The target is the acid stress protein IbaG from Gammaproteobacteria, possibly one domain of it: MLGFASPCSSQLRTIPRLSNAVVSVNGMGMQVELIEQRLLEHFPSSDVKVNGDGSHFDVRVVSAAFLDLRAVKRQQLVYAAVNDWIKDGSLHAINIKALTPDEAQP

The starting design is a 77-residue minibinder: SITLTIIREGDVITIIIRLDDGRTYVFTLENGRIFFRKYNANGETTEIREARKKAQEVLDDEVYELLKEFYRRLESA

Predicted starting complex, target first:
């Protein structure tokens, strides 16, 4: 049972990383939506944007919860939310940016 | 703000910390050993070394605390 209708085939404009997505269906490997969902669970009411190709992911979390926290502490909080995936190898590479709403303004 | 990148390739973990002022720290953790490289804002590398005990001497306090927390979590895994 796949569960998904192959979102990688409908979403991709470049295909070279399809094999990573396929590897992980359970399997399907790490997906943008999984990371986004996990981060929203840990940072409710935040602005979470996740981009990635199945192997490398860019994560941007904008949250008022980061107010009064040093940037290093913010990074620790985001890392902690996905640490289990880093430890078991499901998440191979992640780039984290954690901002307050003020820092996210242009 | 800072940007943190974590890359795990088998037994090698690379941690990249990019500061707002353009400085970049790259730490490679392999088999209980730590290698690090520091890049100035203009991209010049200043050091590559095995420096577990010396990391505190070359890092800003905030970066050092981040690394202490990551070491703790990585070692406990």
């Amino acid at each position: 049972m796949l569960g998904f209708a192959s979102p990688c085939s409908s979403q991709l404009r470049t295909i070279p990383r399809l094999s990573n997505a396929v590897v992980s269906v359970n399997g399907m490997g790490m997906q943008v939506e999984l990371i986004e969902q996990r981060l929203l669970e840990h940072f409710p009411s935040s602005d979470v944007k996740v981009n990635g190709d199945g192997s490398h992911f860019d994560v941007r979390v904008v949250s008022a919860a980061f107010l009064d926290l040093r940037a290093v502490k913010r990074q620790q909080l985001v890392y902690a939310a996905v640490n289990d995936w880093i430890k078991d190898g499901s998440l191979h590479a992640i780039n984290i940016k954690a901002l307050t709403p003020d820092e996210a303004q242009p | 703000s800072i940007t943190l990148t974590i890359i795990r390739e088998g037994d090698v973990i690379t941690i990249i910390i990019r500061l707002d002022d353009g400085r970049t720290y790259v730490f490679t953790l392999e088999n209980g050993r730590i290698f690090f490289r520091k890049y100035n804002a203009n991209g010049e590398t200043t050091e590559i070394r095995e420096a577990r005990k010396k990391a505190q001497e070359v890092l800003d306090d905030e970066v050092y605390e981040l690394l202490k927390e990551f070491y703790r979590r990585l070692e406990s895994a």

The target's site has a helical part, including Val72, Gln75, Gln76 and Tyr79, and a strand running from Ala93 through Lys97. Arg70 and His92 sit in adjoining loops. The binder's first strand pairs with the target's strand, while its helix lies against the helical part.

Structures and outcomes alike are computed here, so every verdict is a prediction untested by any assay. Each candidate carries substitutions in the binder and is compared with the baseline, the best design so far. Substitutions carry forward only when a candidate becomes the baseline.

## Candidate 1

Problem: What follows from R8M in the first strand and A77L at the binder's end?

Solution: The predicted effect is negative. Binder Arg8 originally hydrogen-bonds to the backbone of target Lys87, which methionine's side chain cannot do, while binder Ala77 only grazes that residue. The candidate has no reliable pose, so the cause is uncertain.

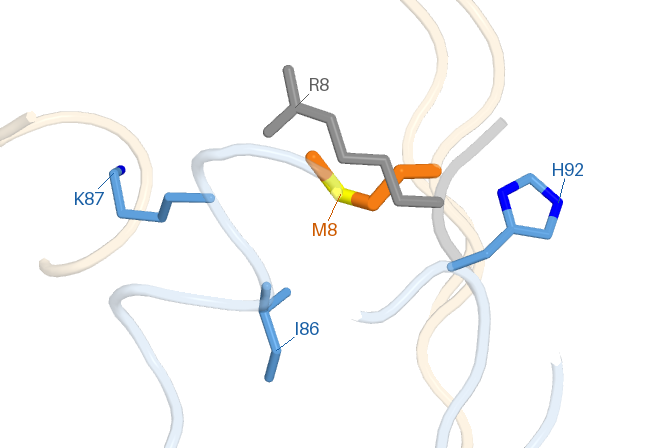
R8M near target Ile86, Lys87 and His92, with the old side chain gray, the new one orange and target residues blue. In every panel, a dashed line is a polar contact in that particular model; the text goes by what most predictions agree on, which may be fewer bonds.

## Candidate 2

Problem: How do the helix substitutions E62D and E69Y fare?

Solution: They are predicted to be strongly beneficial and enter the baseline. Binder Glu62 merely rests against target Arg70 and Val72, whereas the shorter Asp62 forms a salt bridge with Arg70. Binder Tyr69 keeps its predecessor's contact with target Gln76 and adds Tyr79. Binder Glu65 also gains salt bridges to target Arg70 and Lys73. Better charge pairing and aromatic packing may both contribute.

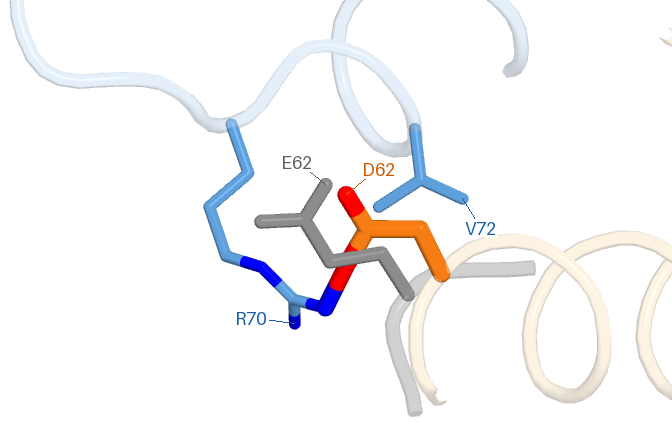
E62D beside target Arg70 and Val72.

## Candidate 3

Problem: What happens with E65K and L66E, neighbors in the helix?

Solution: The pair is expected to hurt badly, and no pose can be trusted. Lysine replaces binder Glu65, the acidic partner of target Arg70 and Lys73, probably causing repulsion. Glutamate replaces binder Leu66, putting charge where a hydrophobic side chain meets target Val72.

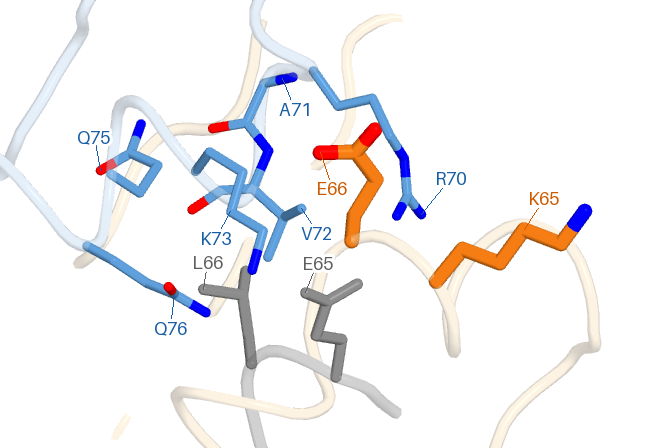
L66E and E65K overlaid near target Arg70, Val72, Lys73, Gln75 and Gln76.

## Candidate 4

Problem: Where do F70S in the helix and the terminal A77D lead?

Solution: The candidate is inferior by the score. Binder Ser70 still touches target Tyr79 and adds a backbone hydrogen bond to it, and binder Asp77 forms a salt bridge with target Lys87. These gains may not repay the loss of phenylalanine's hydrophobic bulk. Binder Arg8 also loses its bond to the target Lys87 backbone.

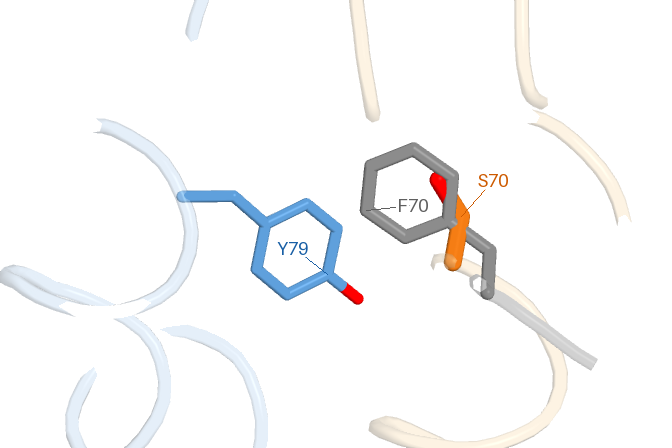
F70S beside target Tyr79.

## Candidate 5

Problem: What is the effect of I6F in the strand with E65A in the helix?

Solution: It is predicted to be deleterious. Binder Phe6 keeps isoleucine's contacts with target Tyr79 and Ile86 and adds packing against Ile94. Binder Ala65, however, cannot make glutamate's salt bridges to target Arg70 and Lys73. That loss is a plausible cause, though the larger ring may share the blame.

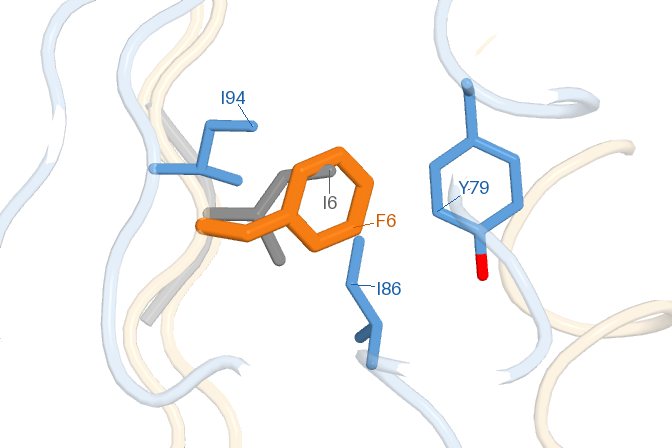
I6F among target Tyr79, Ile86 and Ile94.

## Candidate 6

Problem: How does the first strand respond to T3V and R8Y?

Solution: This candidate is predicted to bind far more weakly, and its placement is unreliable. Binder Thr3 only brushes the target, whereas binder Arg8 hydrogen-bonds to target Lys87 and His92. Suspicion therefore falls on exchanging a flexible, charged side chain for a rigid ring.

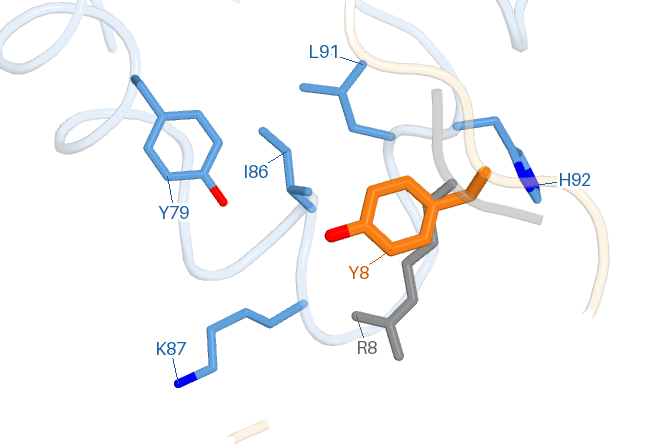
R8Y near target Tyr79, Ile86, Lys87 and His92.

## Candidate 7

Problem: What comes of I6N in the strand and A77P at the chain's end?

Solution: The predicted effect is strongly negative, with no dependable pose. Binder Ile6 nestles against target Tyr79 and Ile86, a hydrophobic setting that probably suits polar asparagine poorly. Proline replaces an alanine that hardly meets the target, but could alter the local backbone.

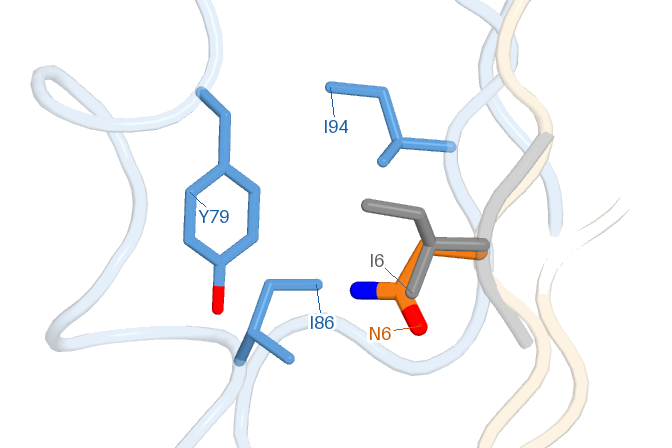
I6N overlaid near target Tyr79, Ile86 and Ile94.

## Candidate 8

Problem: How do the strand substitutions T5Y and I7T compare with the baseline?

Solution: They are far inferior by the score. Binder Tyr5 trades threonine's hydrogen bond to target Asn95 for one to His56, and lies along Ala93, Ile94 and Asn95. Binder Thr7 touches target Ala93, as isoleucine does, and bonds to the target His92 backbone. These contacts do not explain so large a drop.

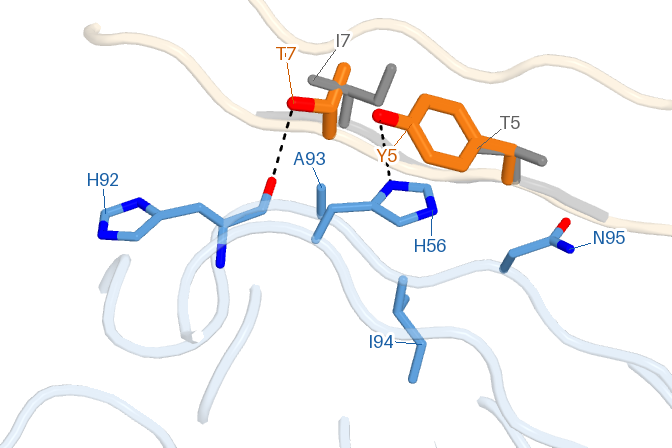
T5Y and I7T with target His56, His92, Ala93, Ile94 and Asn95.

## Candidate 9

Problem: What do I2M in the strand and F70L in the helix do?

Solution: Together they are expected to help greatly, and both join the baseline. Binder Met2 extends isoleucine's packing on target Ala71 to Val72 and Gln75, perhaps through its longer, flexible chain. Binder Leu70 keeps phenylalanine's hydrophobic contact with target Tyr79, and binder Leu66 gains target Gln75. The improvement comes despite binder Arg8 losing its bond to target Lys87.

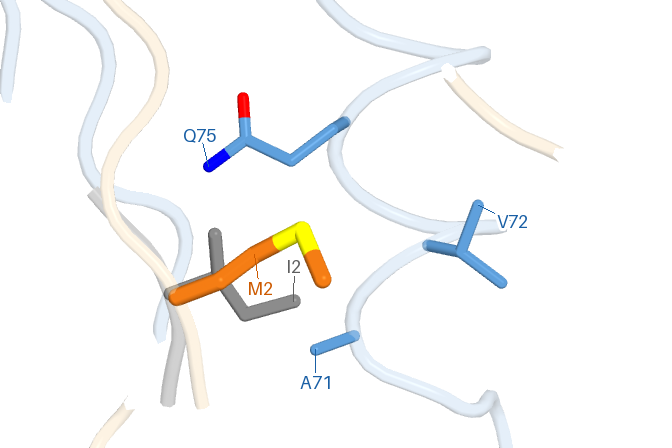
I2M beside target Ala71, Val72 and Gln75.

## Candidate 10

Problem: What results from Y69D and R73S in the helix?

Solution: The candidate is predicted to bind more weakly. Binder Asp69 still touches target Gln76 but exchanges tyrosine's hydrogen bond to that residue's backbone for one to target Tyr79. Binder Ser73 gives up arginine's packing on Tyr79 and bonds to target Asn83. The smaller side chains may cover this surface less well, and binder Glu65 loses its salt bridge to target Lys73.

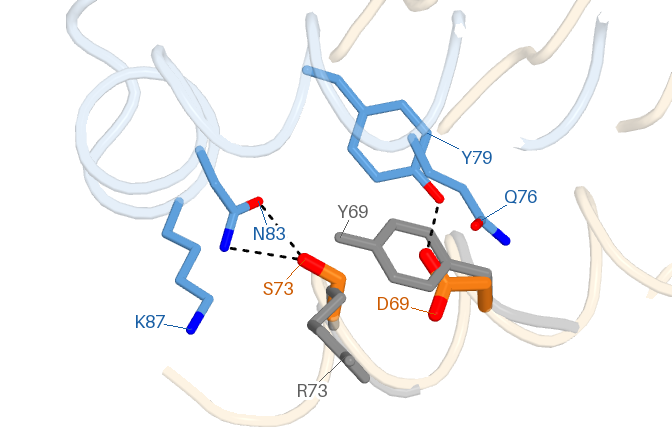
Y69D and R73S overlaid near target Gln76, Tyr79, Asn83 and Lys87.

## Candidate 11

Problem: What if R73S is paired with the strand substitution T5R?

Solution: The pair is predicted to be neutral, so the baseline stays. Binder Arg5 rests on target Asn95 without threonine's hydrogen bond. Binder Ser73 keeps contact with target Tyr79 and hydrogen-bonds to it and Asn83. Serine seems tolerable here, which points toward Y69D as the previous candidate's problem without proving it.

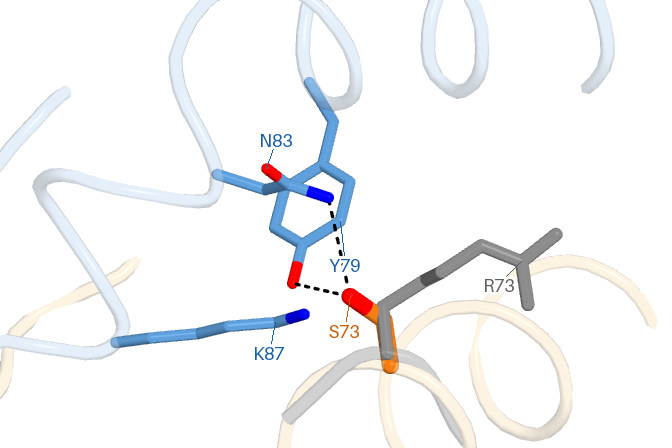
R73S near target Tyr79, Asn83 and Lys87.

## Candidate 12

Problem: How do L4H and I7W fare in the first strand?

Solution: They are expected to hurt. Binder His4 keeps leucine's backbone pairing with target Ile96, adds hydrogen bonds to Gln75 and reaches Tyr79. Binder Trp7 touches target His92 as well as Ala93. The added contacts leave the decline unexplained, although burying a polar histidine could be costly.

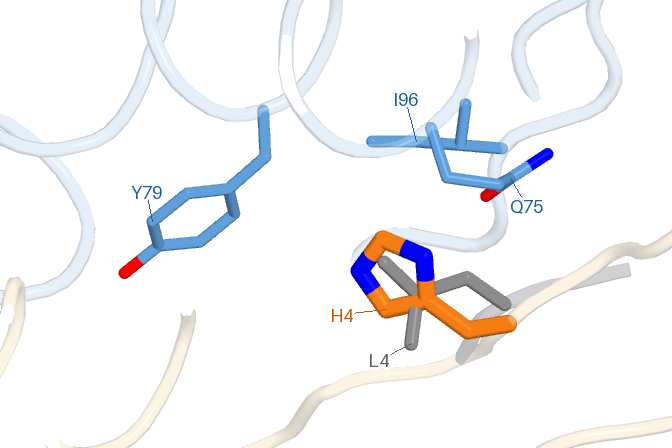
L4H among target Gln75, Tyr79 and Ile96.

## Candidate 13

Problem: What follows from R8E in the strand and D62L in the helix?

Solution: They are predicted to be severely deleterious, and the pose becomes uncertain. Leucine cannot reproduce the salt bridge from binder Asp62 to target Arg70. Glutamate reverses the charge of binder Arg8, whose backbone pairs with target His92. Either change could be responsible.

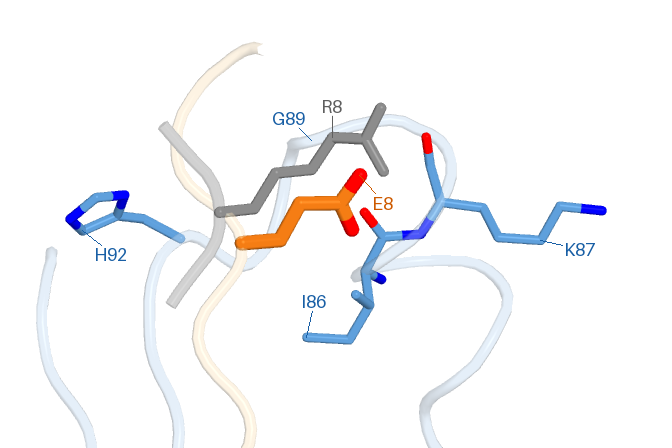
R8E overlaid near target Ile86, Lys87, Gly89 and His92.

## Candidate 14

Problem: What is the effect of L4M in the strand and L70I in the helix?

Solution: The predicted effect is negligible, and neither is kept. Like the leucines they replace, binder Met4 meets target Gln75 and pairs with Ile96, and binder Ile70 meets target Tyr79. Both positions appear to accept a similarly sized hydrophobic residue.

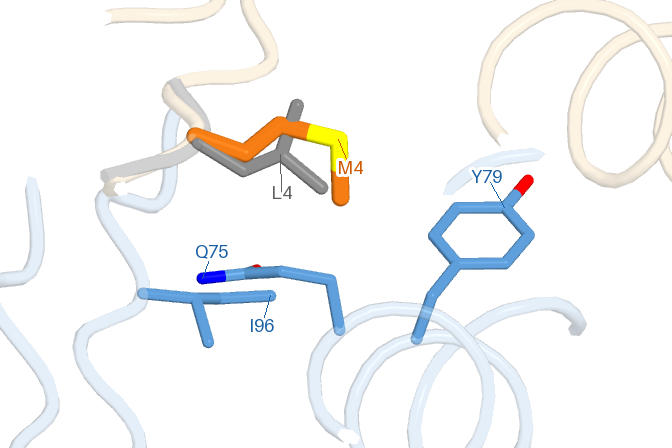
L4M near target Gln75, Tyr79 and Ile96.

## Candidate 15

Problem: What happens with R73K and L74K, late in the helix?

Solution: Much weaker binding is predicted. Binder Arg73 lies against target Tyr79, and binder Leu74 grazes Tyr79, Ile86 and Lys87, but neither lysine holds a steady contact. Placing charge at position 74, near hydrophobic target residues and a lysine, may be unfavorable.

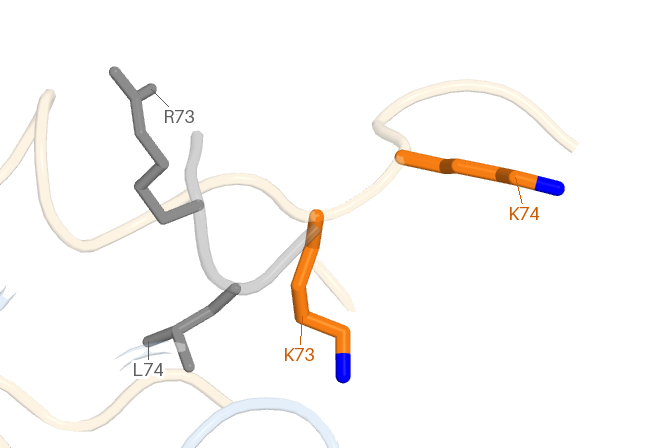
An overlaid close-up of L74K and R73K.

## Candidate 16

Problem: Where do the strand substitutions T3E and I6V lead?

Solution: This candidate is superior by the score and becomes the baseline. Where threonine makes only glancing contact, binder Glu3 hydrogen-bonds to target Asn95 and lies against Lys97, whose charge should suit it. Binder Val6 keeps isoleucine's contacts with target Tyr79 and Ile94 and adds Ile86. Binder Arg8 regains its bond to target Lys87. The credit cannot be divided between the substitutions.

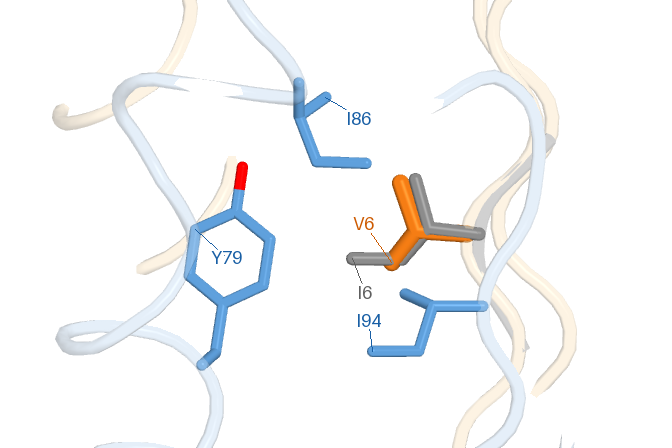
I6V among target Tyr79, Ile86 and Ile94.

## Candidate 17

Problem: What do T28N in the third strand and the terminal A77Q do?

Solution: They are predicted to be neutral and are left behind. Binder position 28 has no lasting target contact with either residue, and binder Gln77, like alanine, only skims target Lys87. The pose shifts, but both positions remain peripheral.

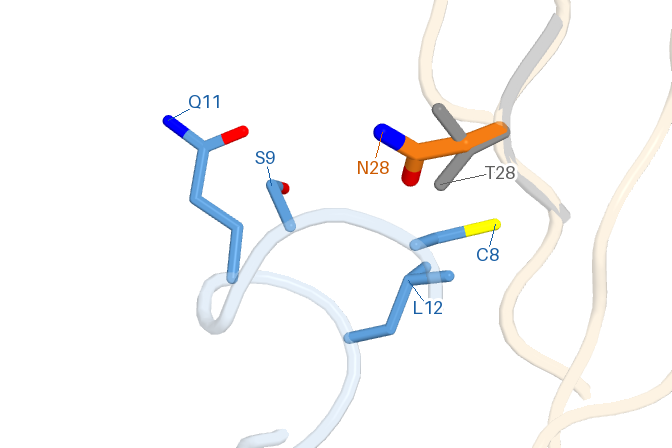
T28N overlaid near target Cys8, Ser9, Gln11 and Leu12.

## Candidate 18

Problem: How do R49E in a loop and R73T in the helix fare?

Solution: The predicted effect is negative. Binder position 49 makes no steady target contact before or after. Binder Thr73 gains a backbone hydrogen bond to target Lys87, which arginine only brushes. The contacts offer no clear explanation.

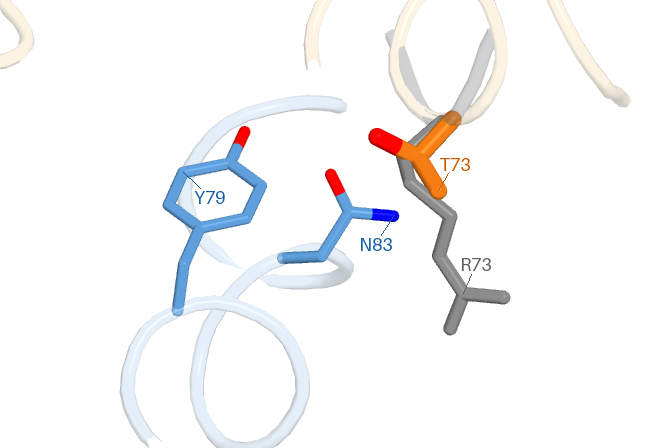
R73T overlaid near target Tyr79 and Asn83.

## Candidate 19

Problem: What if R73T is combined with L4M in the strand?

Solution: The combination is expected to hurt. Binder Met4 keeps leucine's contacts and adds target Tyr79, while binder Thr73, like arginine, scarcely touches the target. Since L4M appears in a neutral candidate and R73T in two inferior ones, threonine is the likelier cause, perhaps because its branched side chain suits a helix poorly.

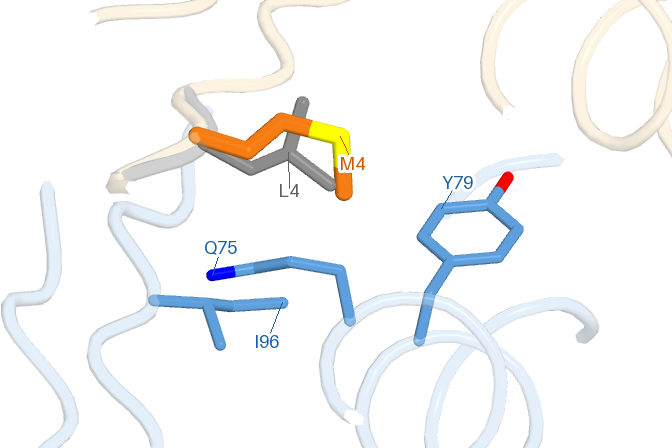
L4M beside target Gln75, Tyr79 and Ile96.

## What the target wants

The best design is candidate 16, which carries I2M, T3E, I6V, E62D, E69Y and F70L. It has a confidently modelled interface and is predicted to bind far more tightly than the starting design.

Its sequence is: SMELTVIREGDVITIIIRLDDGRTYVFTLENGRIFFRKYNANGETTEIREARKKAQEVLDDDVYELLKYLYRRLESA

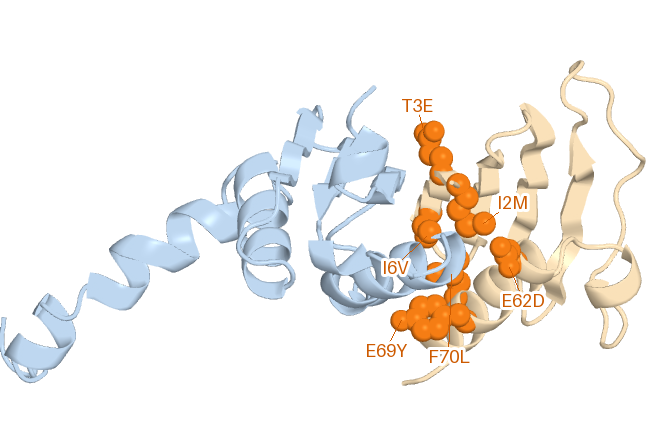
The final complex, with the target pale blue, the binder pale orange and side chains that differ from the start as orange spheres.

The predictions favor a binder strand whose positions 4, 6 and 8 pair through the backbone with target Ile96, Ile94 and His92. Along it, they favor methionine at 2 against target Ala71, Val72 and Gln75, leucine or methionine at 4, and a compact hydrophobic residue at 6 against target Tyr79 and Ile86. Binder Glu3 and Thr5 provide polar partners for target Asn95. Arginine is the safest choice at 8, since every candidate replacing it loses a reliable pose.

On the binder's helix, the predictions favor acids at 62 and 65 facing target Arg70 and Lys73, leucine at 66 on target Val72, tyrosine at 69 on target Gln76, and leucine or isoleucine at 70 on target Tyr79.

They disfavor removing those acids, putting polar or charged residues at binder positions 4, 6, 66, 70 and 74, adding large rings at 5 or 7, and using threonine at 73. Because every substitution is tried with a partner, these preferences remain inferences. Extra contacts alone are a poor guide, as several candidates gain them and are still predicted to bind more weakly.